Biochemist: The target is lipoate--protein ligase from Candidatus Naiadarchaeales.

Target sequence: MKTKSSEKIAGGKLVRVELDFESKINSAKITGDFFMHPETVIEDLEKSLKGLSAAAEQIEIKNKLDKIISEKNATLYGVTTDDIARVAKTALGVKQ

Starting nanobody sequence: QVQLQESGGGLVQAGGSLRLSCAASGTDFRLNNVGWYRQAPGKERELVAGILVSGEAVYADSVKSRFTISRDNAKNTVYLQMNSLKPEDTAVYYCAADRELGGFDFYWGQGTQVTVSS

Structural biologist: Every structure and binding outcome we discuss is a computational prediction, not a measurement.

Biochemist: Numbering sequentially along each chain, take binder leucine 52 to phenylalanine. This CDR2 leucine rests against target Lys13, Asp33, Phe34 and Phe35. What happens to binding?

Structural biologist: Predicted binding stays put, so the starting design remains the parent. The ring covers the same residues, apparently an adequate hydrophobic substitute. Binder Asn33 leaves target Phe35 and switches its hydrogen bond from target Gly32 to Asp33.

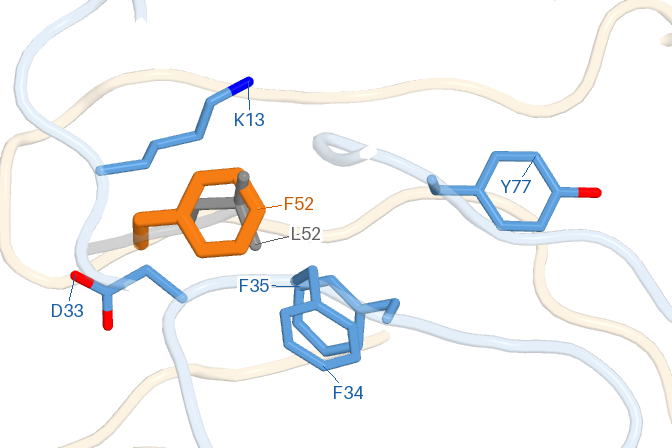
Leucine 52 to phenylalanine, with the old side chain gray, the new one orange, and target Lys13, Asp33, Phe34, Phe35 and Tyr77 blue. Throughout, dashed lines are the polar contacts of just the one model drawn; the text goes by what most predictions agree on, which may be fewer bonds.

Biochemist: Binder Val53, in CDR2, only grazes target Asp33. Is binding preserved with valine 53 to glycine?

Structural biologist: Yes, essentially preserved in the prediction, and the parent stands. Glycine grazes the same aspartate, suggesting that the valine side chain contributes little here.

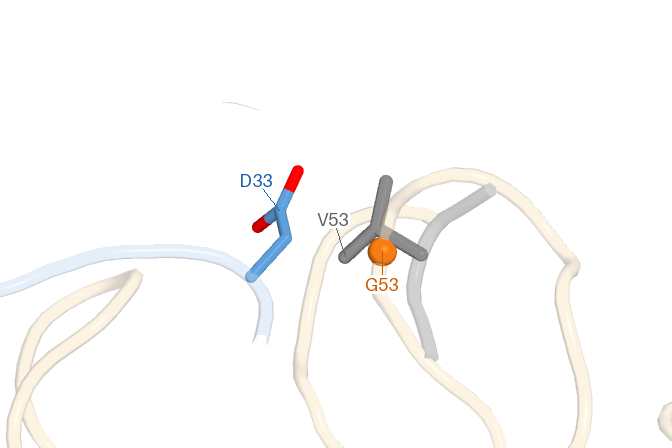
Valine 53 to glycine, beside target Asp33.

Biochemist: Is binding diminished by tyrosine 59 to arginine? That CDR2 tyrosine just brushes target Tyr77.

Structural biologist: No, it is predicted to be about the same, so we keep the parent. Arginine is equally peripheral, which probably explains the tolerance, although binder Leu52 loses contact with target Lys13.

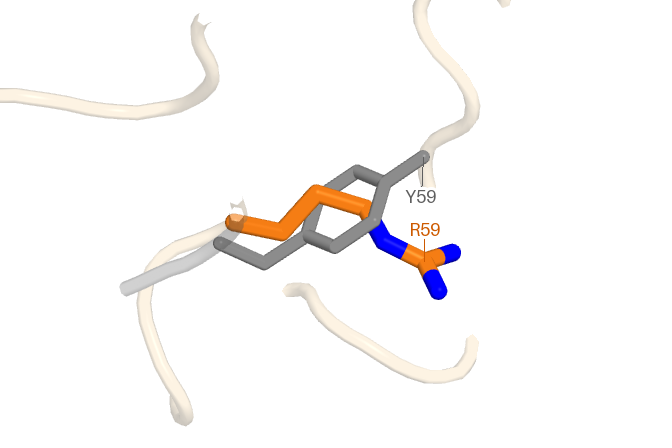
Tyrosine 59 to arginine, with no target residue near enough to draw.

Biochemist: Quick check on glycine 35 to glutamate, in CDR1, where the glycine lightly touches target Phe35: gain, loss, or wash?

Structural biologist: A large predicted loss. The candidate has no reliable binding pose, so I can only infer that a charged side chain fits poorly beside that aromatic ring.

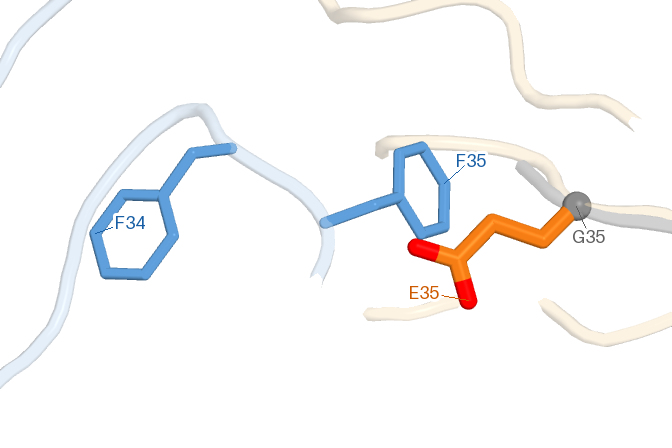
Glycine 35 to glutamate, laid onto the parent's pose beside target Phe34 and Phe35.

Biochemist: In CDR3, Gly103 skims target Thr31. Suppose we introduce glycine 103 to glutamate. What happens?

Structural biologist: Modelled binding holds steady, and the edit is not carried forward. Glutamate only skims target Lys29 and Thr31, with no salt bridge to reward the added charge.

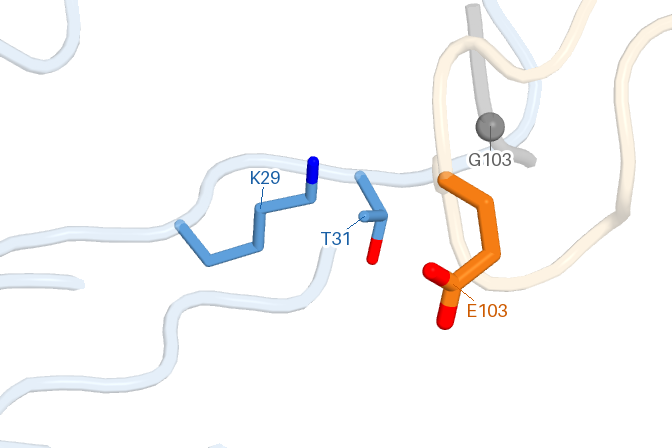
Glycine 103 to glutamate, near target Lys29 and Thr31.

Biochemist: Ser54, in CDR2, has glancing contact with target Gly11 and Lys13. Is binding preserved with serine 54 to phenylalanine?

Structural biologist: No, it is predicted to fall. This candidate cannot be placed on the target with confidence. The ring may be too bulky for that spot, but there are no dependable contacts to confirm it.

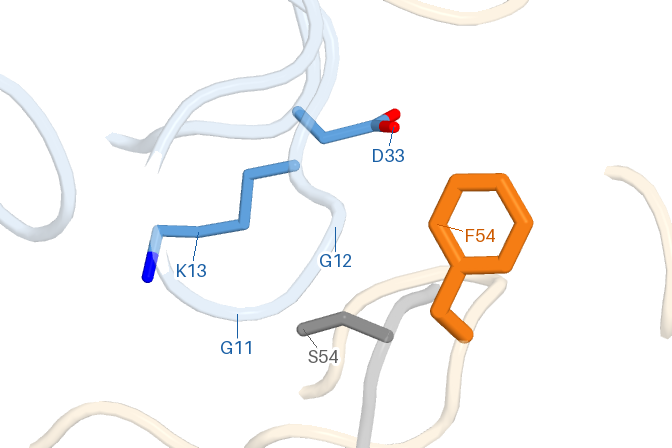
Serine 54 to phenylalanine, with target Gly11, Gly12, Lys13 and Asp33.

Biochemist: Back to the binder glycine that skims target Thr31. Does glycine 103 to asparagine diminish binding?

Structural biologist: No, computed binding is about level, and the parent stays. Asparagine finds no consistent partner, so this position seems to matter little in the present loop.

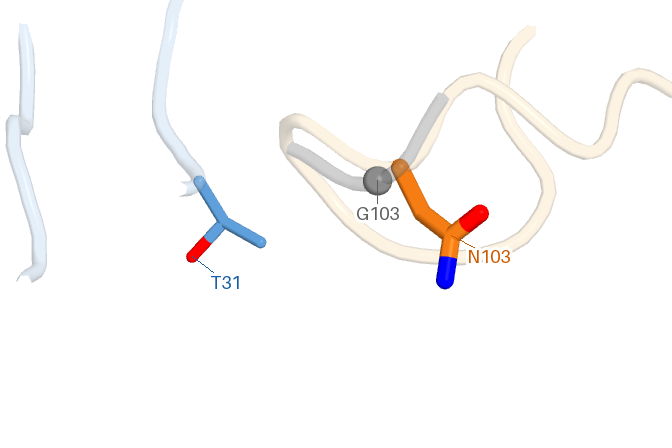
Glycine 103 to asparagine, near target Thr31.

Biochemist: And glycine 50 to serine, in CDR2, where the glycine just reaches target Phe35: gain, loss, or wash?

Structural biologist: A predicted loss. No trustworthy pose emerges, so the reason is uncertain. Perhaps even a small polar side chain intrudes on space that the target's ring needs.

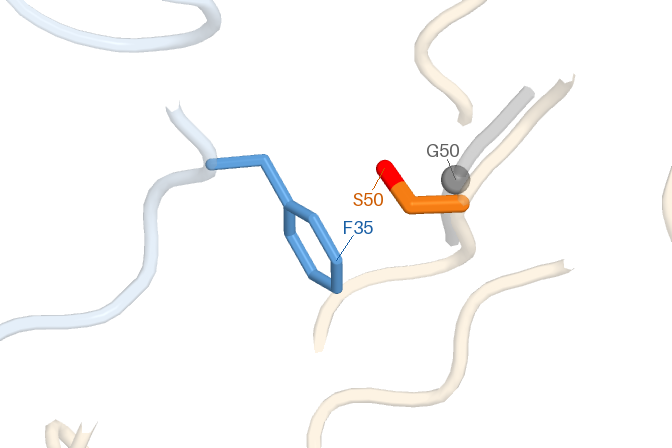
Glycine 50 to serine, beside target Phe35.

Biochemist: Phe104, in CDR3, lies against target Phe34, Phe35, Met36 and Ile42. What happens with phenylalanine 104 to histidine?

Structural biologist: Predicted binding increases, and this candidate becomes the parent. Histidine sits against target Lys29, Ile42 and Glu46, hydrogen bonding to Glu46 and the backbone of Ile30. Binder Leu101 also meets target Gly32. Histidine keeps a flat ring but adds nitrogens that can hydrogen bond, which probably suits this partly polar patch between strand and helix.

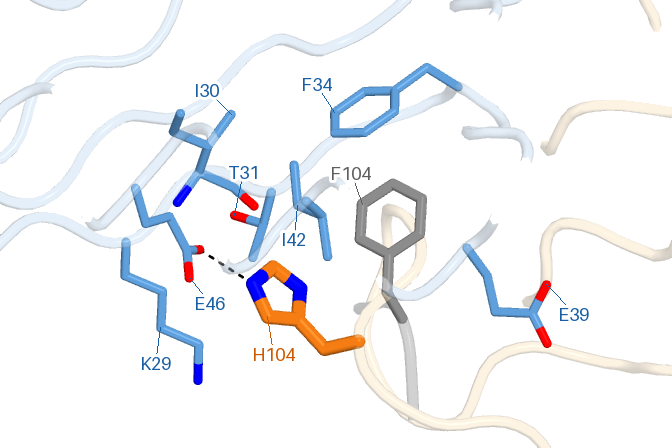
Phenylalanine 104 to histidine, among target Lys29, Ile30, Phe34, Ile42 and Glu46.

Biochemist: Binder Gly103 now brushes target Phe34, Glu39 and Ile42. Is binding preserved with glycine 103 to serine?

Structural biologist: No, the prediction is weaker binding. Serine only grazes target Thr31. Binder Asn33 shifts from target Gly32 to Asp33, binder His104 trades target Lys29 for Phe34, and binder Leu101 leaves target Gly32. Since larger residues are tolerated here in the starting design, glycine's flexibility may matter specifically alongside His104.

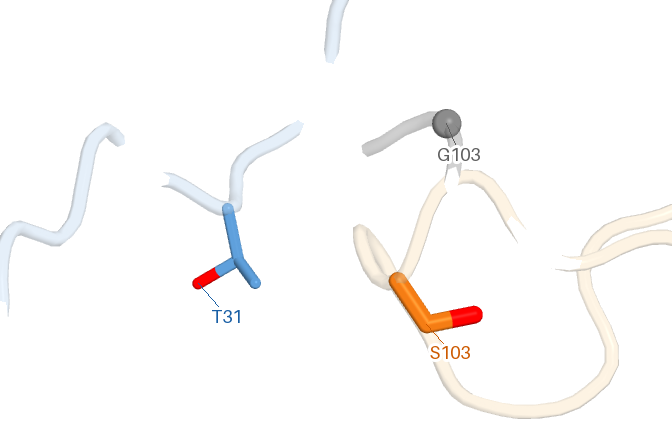
Glycine 103 to serine near target Thr31, with the parent laid onto the new pose.

Biochemist: Is binding diminished by leucine 52 to serine? That binder leucine covers target Lys13, Asp33, Phe34 and Phe35.

Structural biologist: Yes, diminished in the model. Serine keeps only the contact with target Asp33. Unlike leucine or phenylalanine, it is probably too small and polar to cover the aromatic patch.

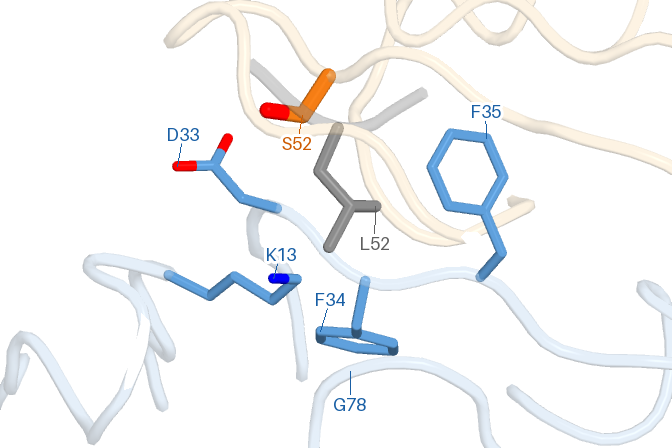
Leucine 52 to serine, with target Lys13, Asp33, Phe34, Phe35 and Gly78.

Biochemist: Asn33, in CDR1, hydrogen bonds to the target's Gly32 backbone and leans on its Phe35. Asparagine 33 to leucine: gain, loss, or wash?

Structural biologist: A predicted gain, and it joins His104 in the parent. Leucine nestles against target Asp33, Phe34 and Phe35. The backbones of binder Val53 and Ser54 now hydrogen bond to target Asp33, and binder Phe106 reaches target Phe35. Better hydrophobic packing and those bonds seem to outweigh the losses, which include His104's contact with target Lys29 and its bond to Glu46.

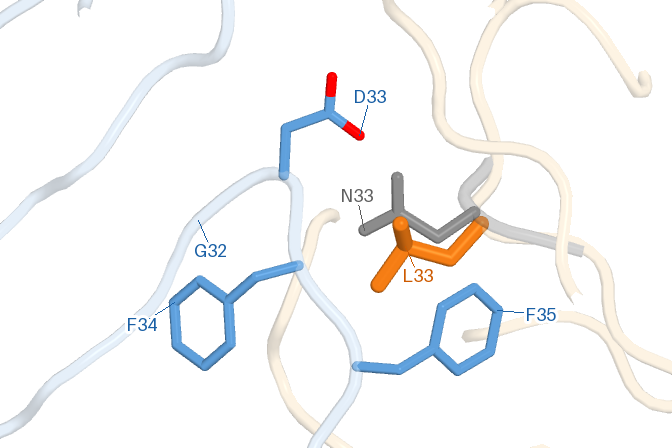
Asparagine 33 to leucine, against target Gly32, Asp33, Phe34 and Phe35.

Biochemist: Gly102, in CDR3, shares a backbone-to-backbone hydrogen bond with target Gly32. What does glycine 102 to threonine do?

Structural biologist: Expected binding stays put, as does the parent. Threonine gives up that bond and only brushes target Ile30 and Thr31, while binder His104 gains contact with target Glu39. The bond may be dispensable, or its loss offset.

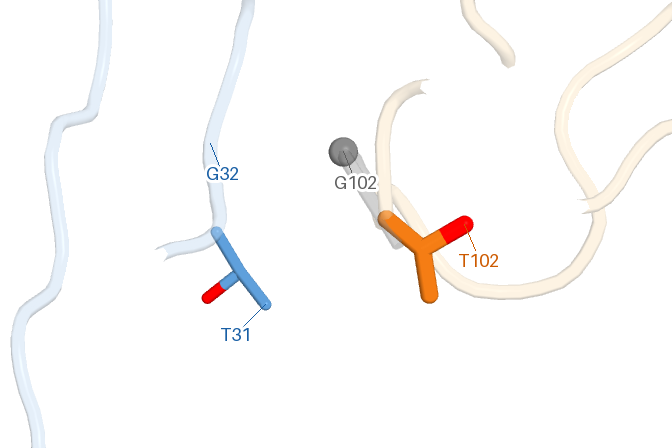
Glycine 102 to threonine, beside target Thr31 and Gly32.

Biochemist: Binder Val53 now rests on target Asp33 and bonds to it through its own backbone. Is binding preserved with valine 53 to tryptophan?

Structural biologist: No, predicted binding is reduced. Tryptophan keeps both interactions and adds target Leu14 and Gly32, while binder His104 bonds to the target's Phe34 backbone. These added contacts don't explain the decline.

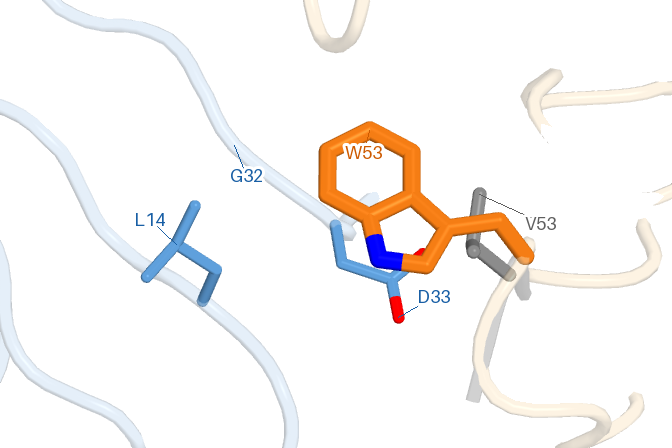
Valine 53 to tryptophan, with target Leu14, Gly32 and Asp33.

Biochemist: Asp98, in CDR3, has no consistent contact with the target. Does aspartate 98 to arginine diminish binding?

Structural biologist: No, it is predicted to enhance it, and Arg98 enters the parent. Arginine hydrogen bonds to the backbone of target Gly32 and Phe34, probably because its long side chain brings donors within reach of the carbonyl oxygens. Binder Glu100 takes over Gly102's backbone bond to target Gly32 and meets target Leu14, while binder Ser54 settles against target Lys13.

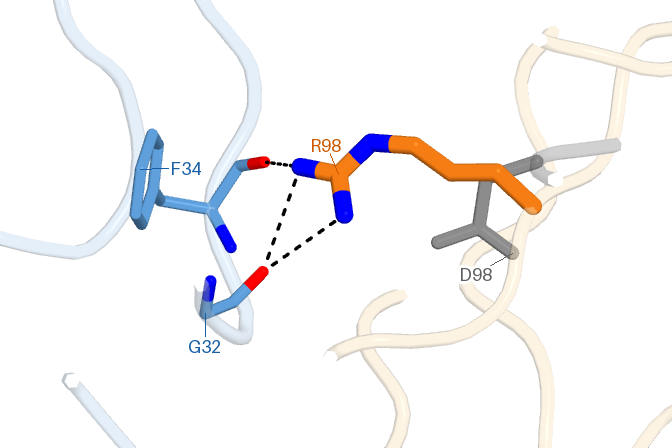
Aspartate 98 to arginine, with target Gly32 and Phe34.

Biochemist: Then arginine 98 to asparagine, replacing the side chain bonded to target Gly32 and Phe34: gain, loss, or wash?

Structural biologist: A large computed loss. Asparagine makes no stable contact. Binder Glu100 and Ser54 lose their new interactions, and the backbone bond to target Gly32 reverts to binder Gly102. Simply removing aspartate's negative charge therefore seems insufficient; arginine's reach and bonding likely matter.

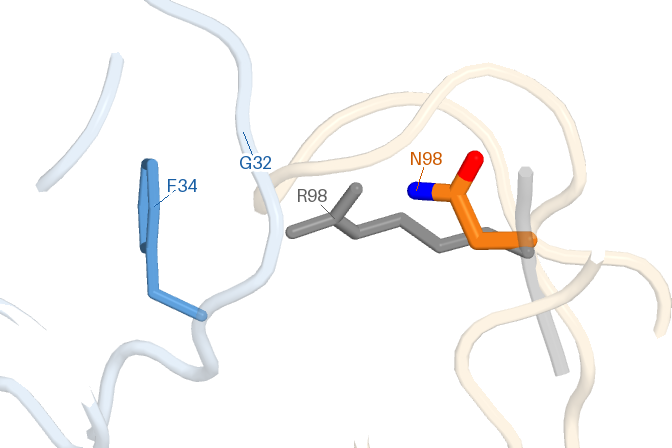
Arginine 98 to asparagine, with target Gly32 and Phe34.

Biochemist: Binder Gly35 still only grazes target Phe35. What happens if we introduce glycine 35 to tyrosine?

Structural biologist: Predicted binding decreases sharply. Tyrosine does lie against target Phe35, but binder Phe106 moves from that ring to target Glu39. Binder Ser54 and Glu56 lose their packing against target Lys13, though Ser54 gains a bond to target Asp33. The added bulk probably disturbs the surrounding fit.

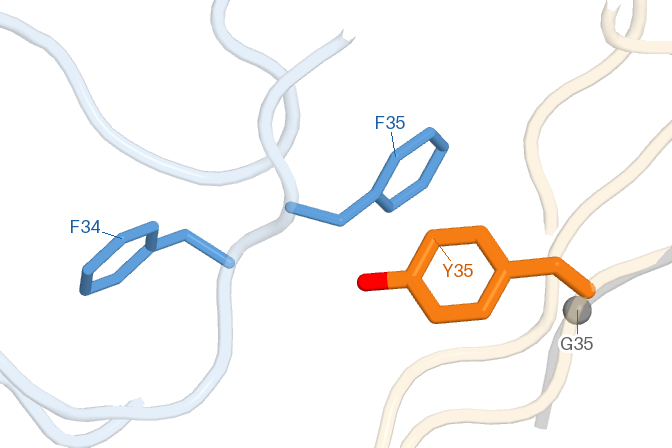
Glycine 35 to tyrosine, beside target Phe34 and Phe35.

Biochemist: At that same spot by target Phe35, is binding preserved with glycine 35 to lysine?

Structural biologist: No, it is greatly reduced in the prediction. Lysine contacts target Phe35 and even forms a salt bridge with target Glu39. With acidic, aromatic and basic replacements all faring badly, the likeliest shared problem is lack of room.

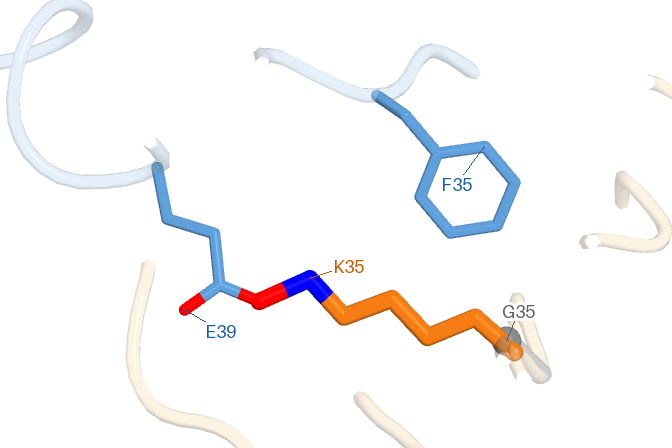
Glycine 35 to lysine, with target Phe35 and Glu39.

Biochemist: Binder Leu52 still covers target Lys13, Asp33, Phe34 and Phe35. Is binding diminished by leucine 52 to lysine?

Structural biologist: Yes, modelled binding is greatly diminished. Lysine bonds to the backbone of target Asp33 and Gly78 and still touches Phe35, but leaves Lys13 and Phe34. Binder Ser54 and Glu56 also stop packing against target Lys13, while binder Tyr37 bonds to target Glu39. As with serine, hydrophobic cover seems to be missed, and a positive charge near target Lys13 may add to the cost.

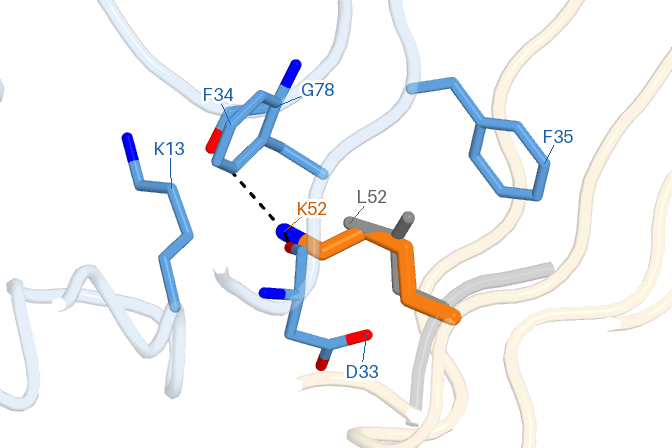
Leucine 52 to lysine, with target Lys13, Asp33, Phe34, Phe35 and Gly78.

Biochemist: Which design comes out best overall?

Structural biologist: The one carrying phenylalanine 104 to histidine, asparagine 33 to leucine and aspartate 98 to arginine. It is predicted to bind far better than the start, with a confidently modelled interface.

Its sequence is: QVQLQESGGGLVQAGGSLRLSCAASGTDFRLNLVGWYRQAPGKERELVAGILVSGEAVYADSVKSRFTISRDNAKNTVYLQMNSLKPEDTAVYYCAARRELGGHDFYWGQGTQVTVSS

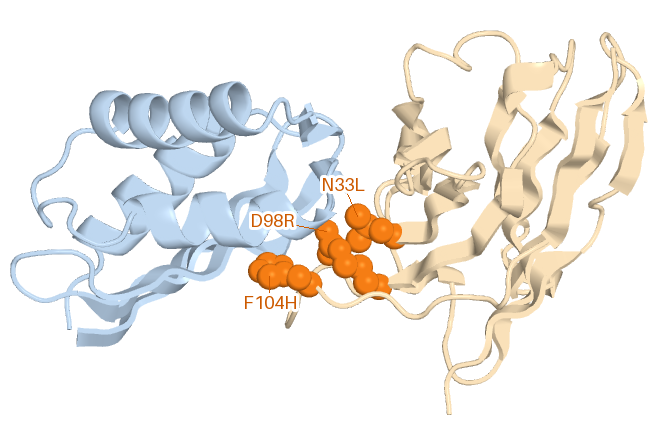
The whole final complex, with the target pale blue, the binder pale orange, and the side chains that differ from the start as orange spheres.

Biochemist: So what does this target want from a binder?

Structural biologist: The predictions favor hydrophobic packing and backbone hydrogen bonds along the target's Gly32 to Phe35 stretch. On the binder, that means leucine at 33, leucine or a similar hydrophobe such as phenylalanine at 52, and arginine's long donor side chain at 98. At 104, they favor histidine's polar ring beside target Ile42 and Glu46.

Around that core, binder Leu47 and Phe106 flank target Phe35, and binder Leu47 and Val58 meet target Tyr77. The backbones of binder Val53 and Ser54 hold target Asp33, and binder Glu100 and Leu101 cover target Leu14. Salt bridges join binder Arg45 to target Glu39 and binder Glu56 to target Lys13, though no edit tests them directly.

The predictions also favor keeping glycine at binder positions 35 and 50, and at 103 once His104 is present. They disfavor large aromatics at 53 and 54, polar or charged residues at 52, and short side chains at 98. An extra contact, even a salt bridge, does not ensure better predicted binding where the target seems to need room.